# Mutating a nanobody against a DUF503 domain-containing protein

The target was a DUF503 domain-containing protein from a Gammaproteobacteria bacterium.

Target sequence: MESSIHVLLLVLDCHIPHAQSLKQKRAVIKSLVDRLRARLNASVAETGFLDEWQRSVIALSLVSNNRRYLQQQIDIVEQLALASSGGMTVSRIEQHWL

Starting nanobody, numbered sequentially along the chain: QVQLQESGGGLVQAGGSLRLSCAASGINVRDAHAAWYRQTPGKQRERIAIIFRYGNPDYVDSVKGRFTISRDDAKNTMYLQMNSLIPEDTAVYYCNLARFLRSGTDEFWGRGTQVTVSS

In silico complex, binder last:
């Protein structure tokens, strides 16, 4: 196996403190997931707090032979997280290089 | 504590140039997304330029080709070079740093510097 394989897992900790239903939370989370999928070549899923109104975890995985390319994808994710609206905030983004 | 100090604003004739500086303390500019915003009276603050930690700068269409954002990690300072200024560029300009940490998200703002472009 060549050493040019880089795998990046990003984990977003999301808060929606004023959500009044699970449906409302899921609509906000779906909006973020859709924007991530539109801007990135990544596998994206909600992976935590699936039944809670005010919290979610979203995970993204990316693979490339170019580490700098993956670092640039982190920039896109962070830009989308900072631009979040509708009462949702991304409080933390964890990077895991595998 | 984090402090951002803008400088370089002032009065300039249309067609002229200015270079804005934002000196940071308490945070390394290289660890953050660095941005310039501007605001005219009665309007919302608008992000006009951003430089990402790992990527190229990005600009709104109204300033592309005229403004250049840059940073000097050794001086812990970011810059906005503003060329071919027009009266519509008149505004208060703010620097902004934002970063994501495992402990949370930080965002910091400068106090702003006035740029006035006379015709």
């Amino acid at each position: 196996m060549e050493s040019s394989i880089h795998v990046l897992l990003l984990v977003l900790d999301c808060h929606i403190p004023h959500a009044q239903s699970l449906k409302q939370k899921r609509a906000v989370i779906k909006s973020l997931v859709d924007r991530l999928r539109a801007r990135l070549n990544a596998s994206v899923a909600e992976t935590g707090f699936l039944d809670e109104w005010q919290r979610s975890v979203i995970a993204l995985s990316l693979v490339s032979n170019n580490r700098r390319y993956l670092q640039q994808q982190i920039d896109i994710v962070e830009q989308l997280a900072l631009a979040s609206s509708g009462g949702m905030t991304v409080s933390r983004i964890e990077q895991h290089w595998l | 504590q984090v402090q951002l100090q803008e400088s370089g604003g002032g009065l300039v004739q249309a067609g002229g140039s200015l270079r804005l500086s934002c000196a940071a303390s308490g945070i390394n500019v290289r660890d953050a997304h660095a941005a310039w915003y501007r605001q005219t009276p009665g309007k919302q603050r608008e992000r006009i330029a951003i430089i990402f930690r790992y990527g190229n700068p990005d600009y709104v269409d109204s300033v592309k080709g005229r403004f250049t954002i840059s940073r000097d990690d050794a001086k812990n300072t970011m810059y906005l070079q503003m060329n071919s200024l027009i009266p519509e560029d008149t505004a208060v300009y703010y620097c902004n740093l934002a970063r994501f940490l495992r402990s949370g998200t930080d965002e910091f703002w400068g106090r702003g510097t006035q740029v006035t472009v006379s015709s």

All structures and effects described here came from computational prediction, not measurement, and real binding may differ.

1. When S103R was introduced into the binder's CDR3, the predicted verdict for binding was impairment. A small hydroxyl side chain became a long, positively charged one. Neither the starting design nor the mutant could be placed reliably on the target, so there were no dependable contacts to explain the decline. The starting design remained the template, the best design so far and the basis for the next mutant.

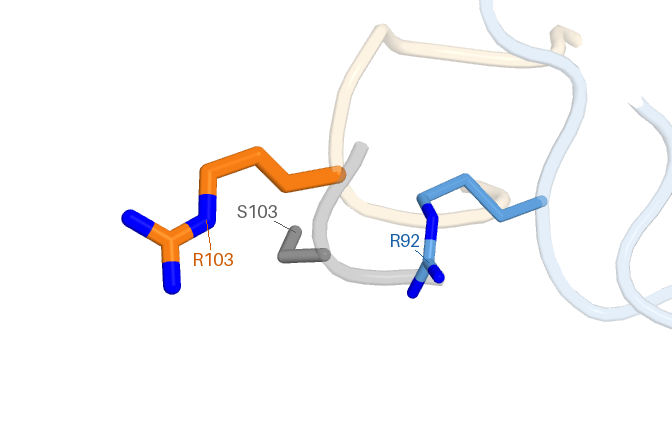
S103R near target R92, with the old side chain in gray, the new one in orange and the target in blue. Throughout, dashed lines are the polar contacts of just the one model drawn; some don't hold up in repeat predictions, and the text doesn't count them.

2. The effect of Y54K in CDR2 and R102F in CDR3 on predicted binding was about neutral. The pair traded an aromatic ring for a positive charge in one loop and did the reverse in the other. The binder's position stayed uncertain, and neither mutation was kept.

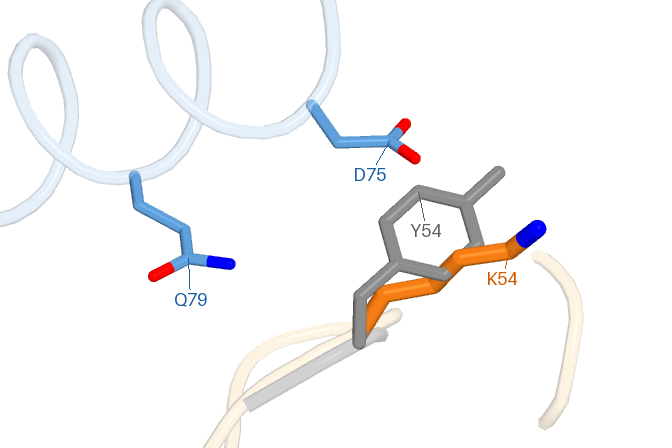
Y54K near target D75 and Q79, with the old binder laid onto the new pose.

3. The bottom line on F100G with L101T was poorer predicted binding. These mutations stripped hydrophobic bulk from CDR3, and glycine also tends to make a loop more flexible. Either change could have hurt, but without a trustworthy pose the cause remained open. The template was unchanged.

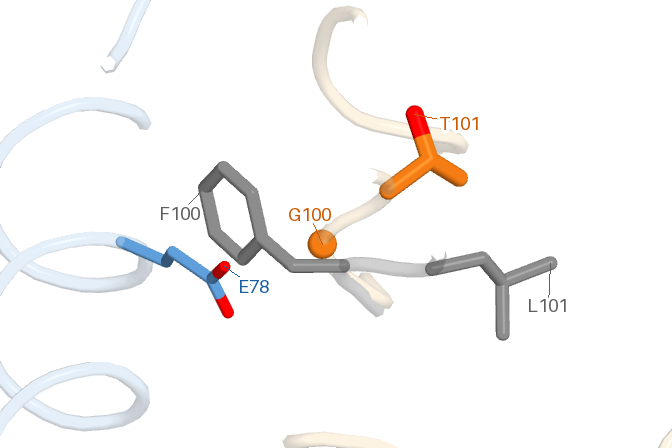
F100G and L101T near target E78, with the old binder laid onto the new pose.

4. When it came to R53L and Y54L in CDR2, together with T105D in CDR3, modelled binding got worse. CDR2 lost a positive charge and a ring in exchange for leucines, while CDR3 gained an acid. This mutant also lacked a well-defined binding mode, so no particular mutation could be blamed, and it was dropped.

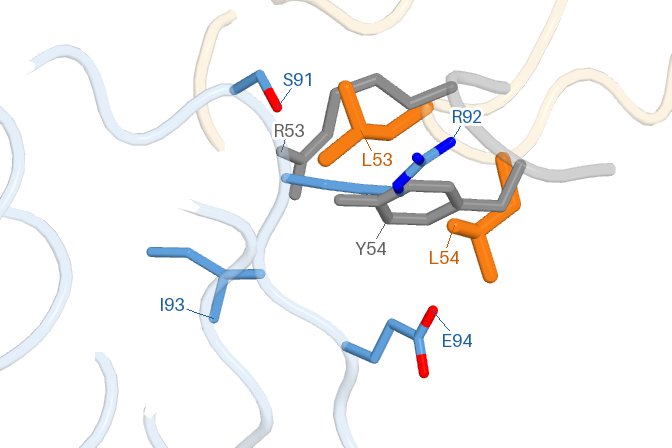
Y54L and R53L with target S91, R92, I93 and E94, the old binder laid onto the new pose.

5. Tested together, F52N, R53L and R102K came out behind the template in predicted binding. The CDR3 mutation preserved a positive charge, whereas the CDR2 mutations removed an aromatic ring and an arginine. The model still could not settle on a pose that might explain the result, and the starting design stayed in place.

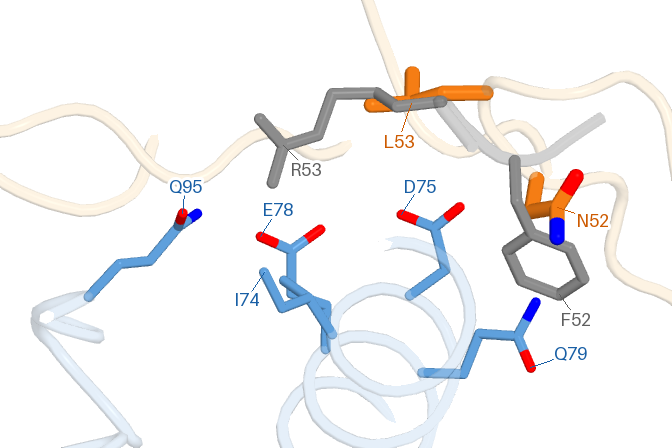
F52N and R53L near target I74, D75, E78, Q79 and Q95.

6. When Y54T and S103R were introduced together, the predicted verdict was a large improvement. A well-defined pose emerged. In CDR2, T54 packed against target D75 and hydrogen-bonded to target Q79, both helical residues, while R103 in CDR3 hydrogen-bonded to H96 on a target strand. Since S103R alone had been unfavorable, Y54T made the difference, at least with R103 present. Threonine offers both a hydroxyl and a methyl group, and it probably fitted close to the helix more easily than tyrosine. This mutant became the template.

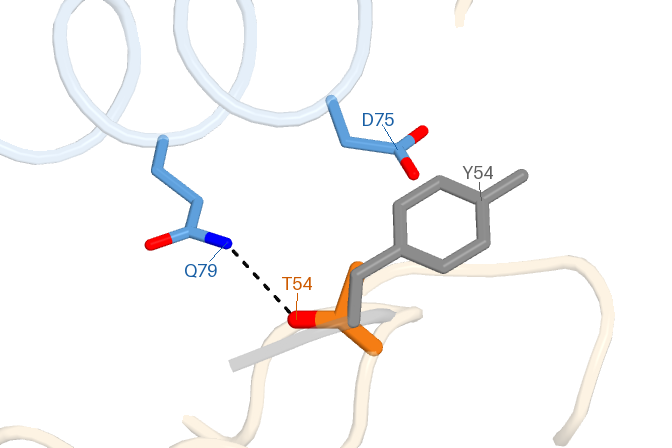
Y54T beside target D75 and Q79, with the old binder laid onto the new pose.

7. The effect of T54S on computed binding was strongly detrimental. Serine is threonine without the methyl group, and it kept the hydrogen bond to target Q79 but no longer packed on target D75. Farther away, binder R102 lost its backbone pairing with target Q95, and binder R103 lost its hydrogen bond to target H96. This suggested that a snug fit at position 54 helped hold the whole binder in register. T54 was retained.

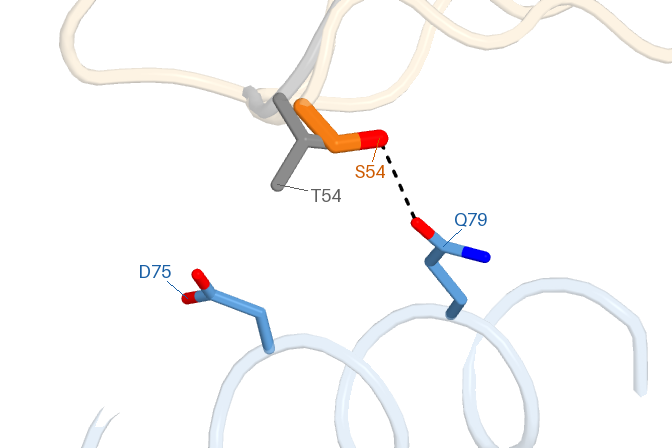
T54S beside target D75 and Q79.

8. The bottom line on H33N, P57T and R102E was weaker predicted binding. In CDR1, H33 had hydrogen-bonded to target E78 and packed on E78 and L82, but the smaller asparagine kept only the L82 contact. Binder position 57 had no lasting target contact in either form. E102 preserved the backbone pairing with target Q95 and added packing against it, and binder N56 gained a hydrogen bond to target Q79. Losing the hold on E78 may have outweighed these gains, although the mutations were not separated. The template stood.

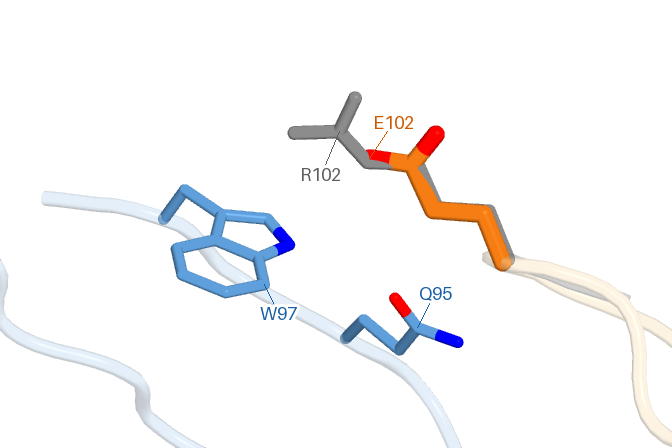
R102E beside target Q95 and W97.

9. As for F52A with R53N, modelled binding got much worse. In the template, the F52 ring lay against target Q79 and L82, and R53 formed salt bridges with target D75 and E78. Alanine was too small to cover that surface, and asparagine had no charge to offer the acids. The mutant no longer had a reliable pose, which suggested that one or both CDR2 residues anchored the interface. It was discarded.

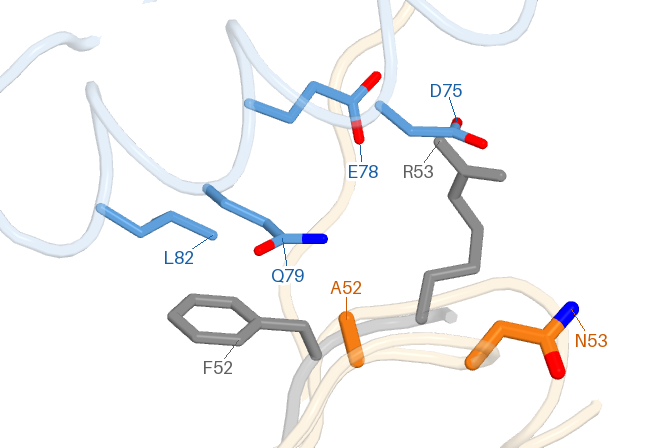
F52A and R53N near target D75, E78, Q79 and L82, with the mutant laid onto the earlier design's pose.

10. Tested as a group, I50T, R102I and R103Q fell far behind the template in predicted binding. In CDR2, I50 had packed on target L82, a contact the smaller, more polar threonine did not sustain. I102 lost the backbone pairing with target Q95 and only grazed I93, E94 and Q95. Q103 gave up the hydrogen bond to target H96 and merely brushed R92, while binder F100 stopped packing on R92. The grip on both helix and strand appeared to loosen, so the blame could not be narrowed down. None of the mutations was kept.

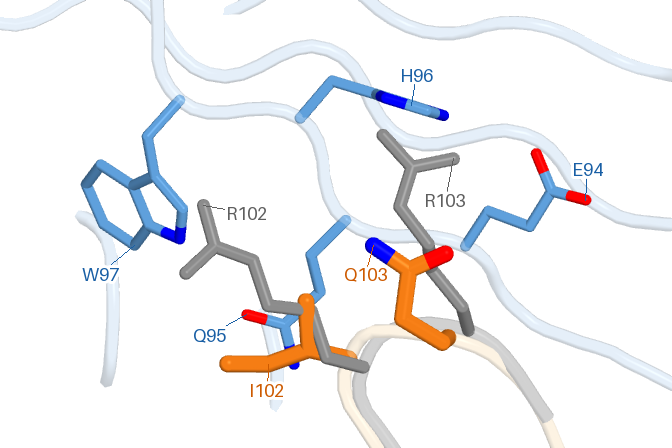
R102I and R103Q near target E94, Q95, H96 and W97.

11. When R53L and N56R were introduced, the predicted verdict was severe impairment. Leucine could not reproduce the salt bridges from binder R53 to target D75 and E78. N56 had made only glancing contact with target Q79, and a bulky arginine there may have crowded the helix. Although CDR2 kept its net charge, the pose became uncertain, hinting that the placement of the charge mattered. The template was retained.

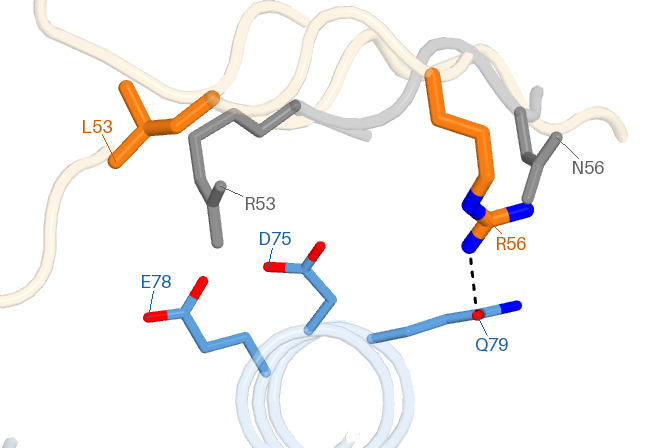
R53L and N56R near target D75, E78 and Q79.

12. The effect of D31E, A32Y and R102E on predicted binding was strongly favorable. CDR1 positions 31 and 32 made no persistent target contact before or after. E102 kept the backbone pairing with target Q95 and also packed against it. Elsewhere in the binder, F52 gained packing on target A83, N56 hydrogen-bonded to target Q79, and R103 bonded to the backbone of target Q95, while T105 lost its bond to the backbone of target S91. R102E had also appeared in the unfavorable mutant 8, so it was no guarantee of improvement, and the CDR1 mutations may have helped indirectly by shaping the loops. All three were carried into the new template.

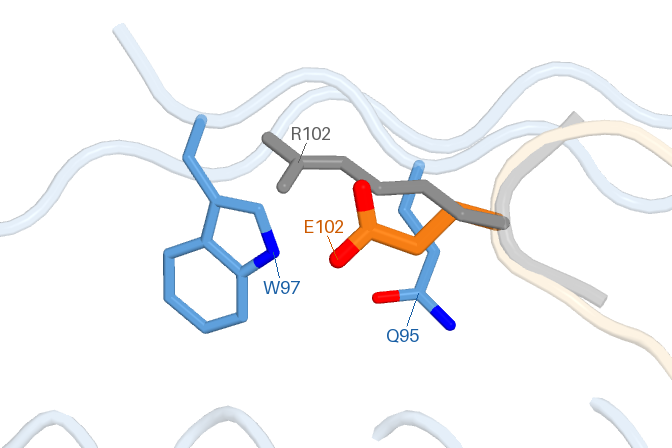
R102E next to target Q95 and W97.

13. The bottom line on T54N was poorer modelled binding. Like serine before it, asparagine maintained the hydrogen bond to target Q79 but lost the packing on target D75. Together these mutants suggested that hydrogen bonding was not enough here, and that threonine's compact, branched shape mattered. T54 stayed.

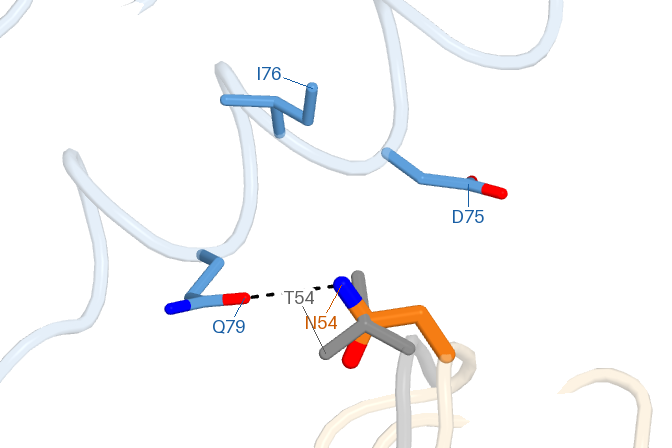
T54N beside target D75, I76 and Q79.

14. When it came to F100Y with T105I, predicted binding got far worse. Binder F100 had packed between the helix and strand, against target E78, L82, R92 and I93. Tyrosine kept these contacts, added packing on target A81 and V90, and hydrogen-bonded to the V90 backbone. Binder position 105 only skimmed target S91 in either form. However, binder F52 lost its packing on target L82 and A83, and binder T54 lost its packing on target D75. The longer ring may have shifted the binder at the expense of CDR2, though T105I could also have contributed. Extra local contacts did not make a better design, and the template stood.

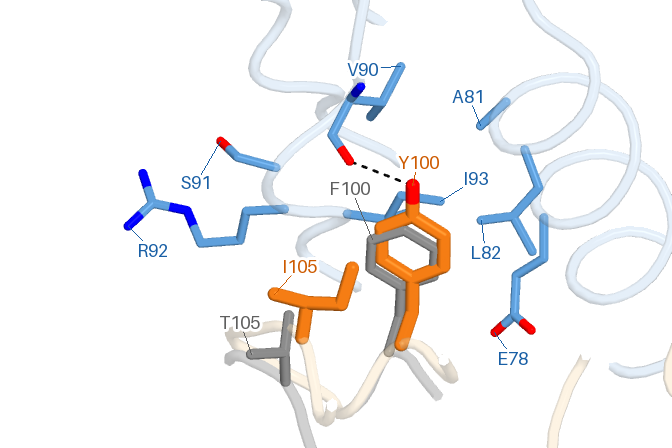
F100Y and T105I with target E78, A81, L82, V90, S91, R92 and I93.

15. Tested alone, R30S came out about level with the template in predicted binding. Neither arginine nor serine at this CDR1 position stayed in touch with the target, which probably explained why losing a large, charged side chain mattered so little. The mutation was not adopted.

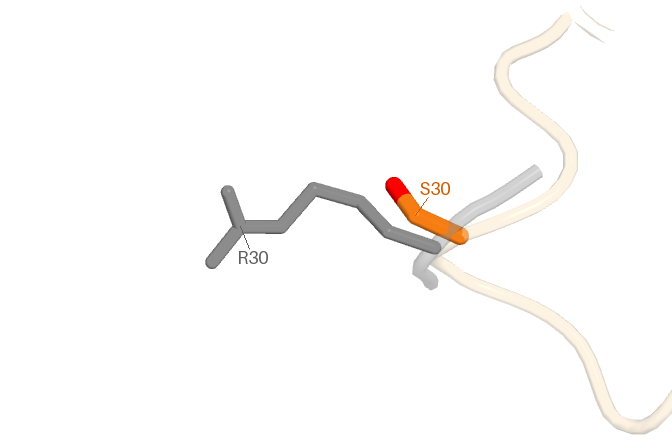
R30S, with no target residue close enough to be drawn.

16. When A98L was introduced into CDR3, the predicted verdict was improvement. Alanine had made no lasting target contact, whereas leucine just reached target L82. Binder T105 regained its hydrogen bond to the backbone of target S91, while binder F52 lost its packing on target A83. So light a touch hardly explained the gain by itself, and the leucine may also have supported CDR3 beside the hydrophobic patch. This mutant became the template.

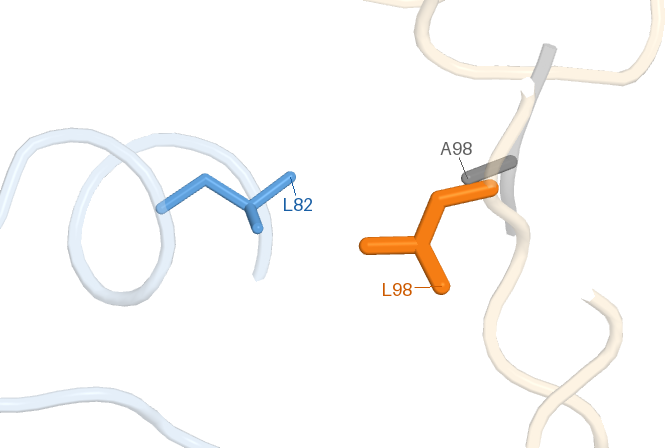
A98L near target L82.

17. The effect of R53F on computed binding was detrimental. Phenylalanine packed on target D75 but could not replace the salt bridges to D75 and E78. Binder T54 also lost its packing on D75, and a new contact between binder framework residue Q44 and target loop residue H18 did not compensate. This single mutation supported the inference that the acidic side of the helix preferred a positive partner. R53 was kept.

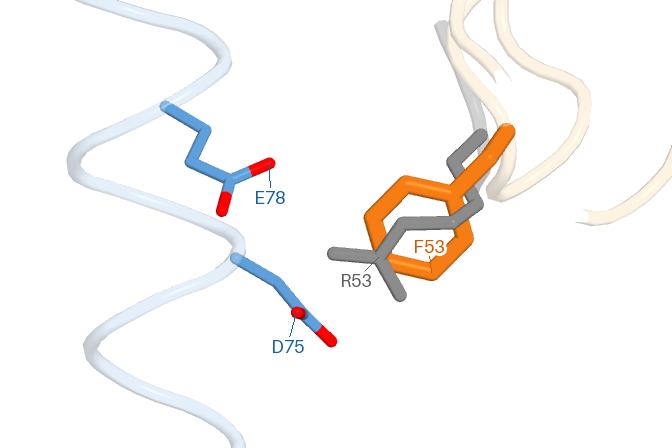
R53F beside target D75 and E78.

18. The bottom line on I50M, F100I and R103Y was weaker predicted binding. M50 only brushed target L82, where isoleucine had packed against it. I100 kept the contacts of phenylalanine and added target V90. R103 had packed on target E94 and H96 and hydrogen-bonded to H96 and the Q95 backbone, but tyrosine merely grazed target R92. Binder E102 also lost its backbone pairing and packing with target Q95, and binder T105 lost its bond to target S91. Binder N56 gained packing on target Q79, and binder D58 gained hydrogen bonds to target S84, but these apparently could not offset the release of the strand. The mutant was set aside.

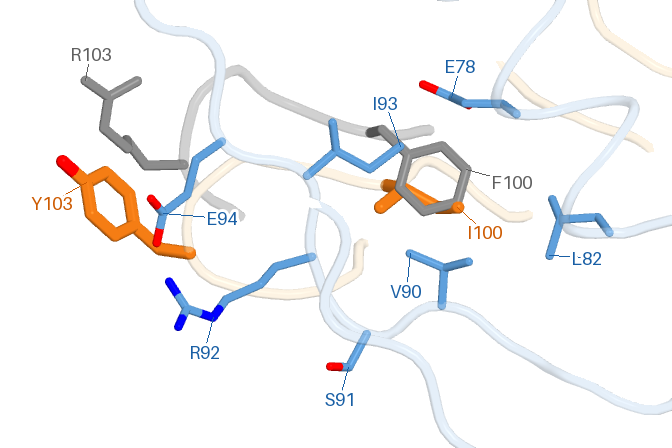
F100I and R103Y with target E78, L82, V90, S91, R92, I93 and E94.

The best design overall was mutant 16, which carried D31E, A32Y, Y54T, A98L, R102E and S103R. It had a well-defined modelled interface and was predicted to bind far better than the starting design.

Final sequence: QVQLQESGGGLVQAGGSLRLSCAASGINVREYHAAWYRQTPGKQRERIAIIFRTGNPDYVDSVKGRFTISRDDAKNTMYLQMNSLIPEDTAVYYCNLLRFLERGTDEFWGRGTQVTVSS

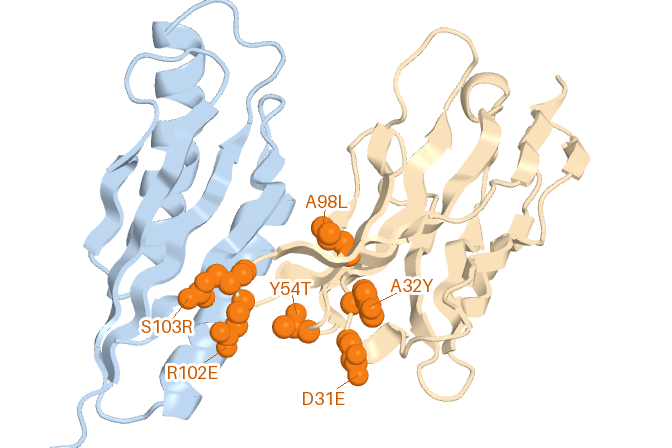
The final complex, with the target in pale blue, the binder in pale orange and the side chains that differ from the start as orange spheres.

The predictions favored a binder that held the target's helix and neighboring strand at once. On the helix, acidic D75 and E78 were best served by a positive side chain at binder position 53, a compact threonine at 54 against D75, and a histidine at 33 bonding to E78. Binder N56 supplied a hydrogen bond to target Q79. Target L82 was the hydrophobic center, covered by binder H33, I50, F52 and F100, with L98 at the edge and framework R47 bonding to its backbone.

Along the strand, the favored design packed binder F100 on target R92 and I93, paired the backbone of binder E102 with target Q95, and bonded binder T105 to the backbone of target S91. A long, hydrogen-bonding arginine at binder position 103 reached target E94, Q95 and H96.

The predictions argued against removing the charge at binder position 53 or replacing T54 with serine or asparagine. Less certainly, because the mutations came in groups, they disfavored shrinking binder H33, I50 or F52, altering F100, or replacing R103. New contacts were generally a poor trade when they came at the cost of CDR2's fit on the helix or CDR3's pairing with the strand.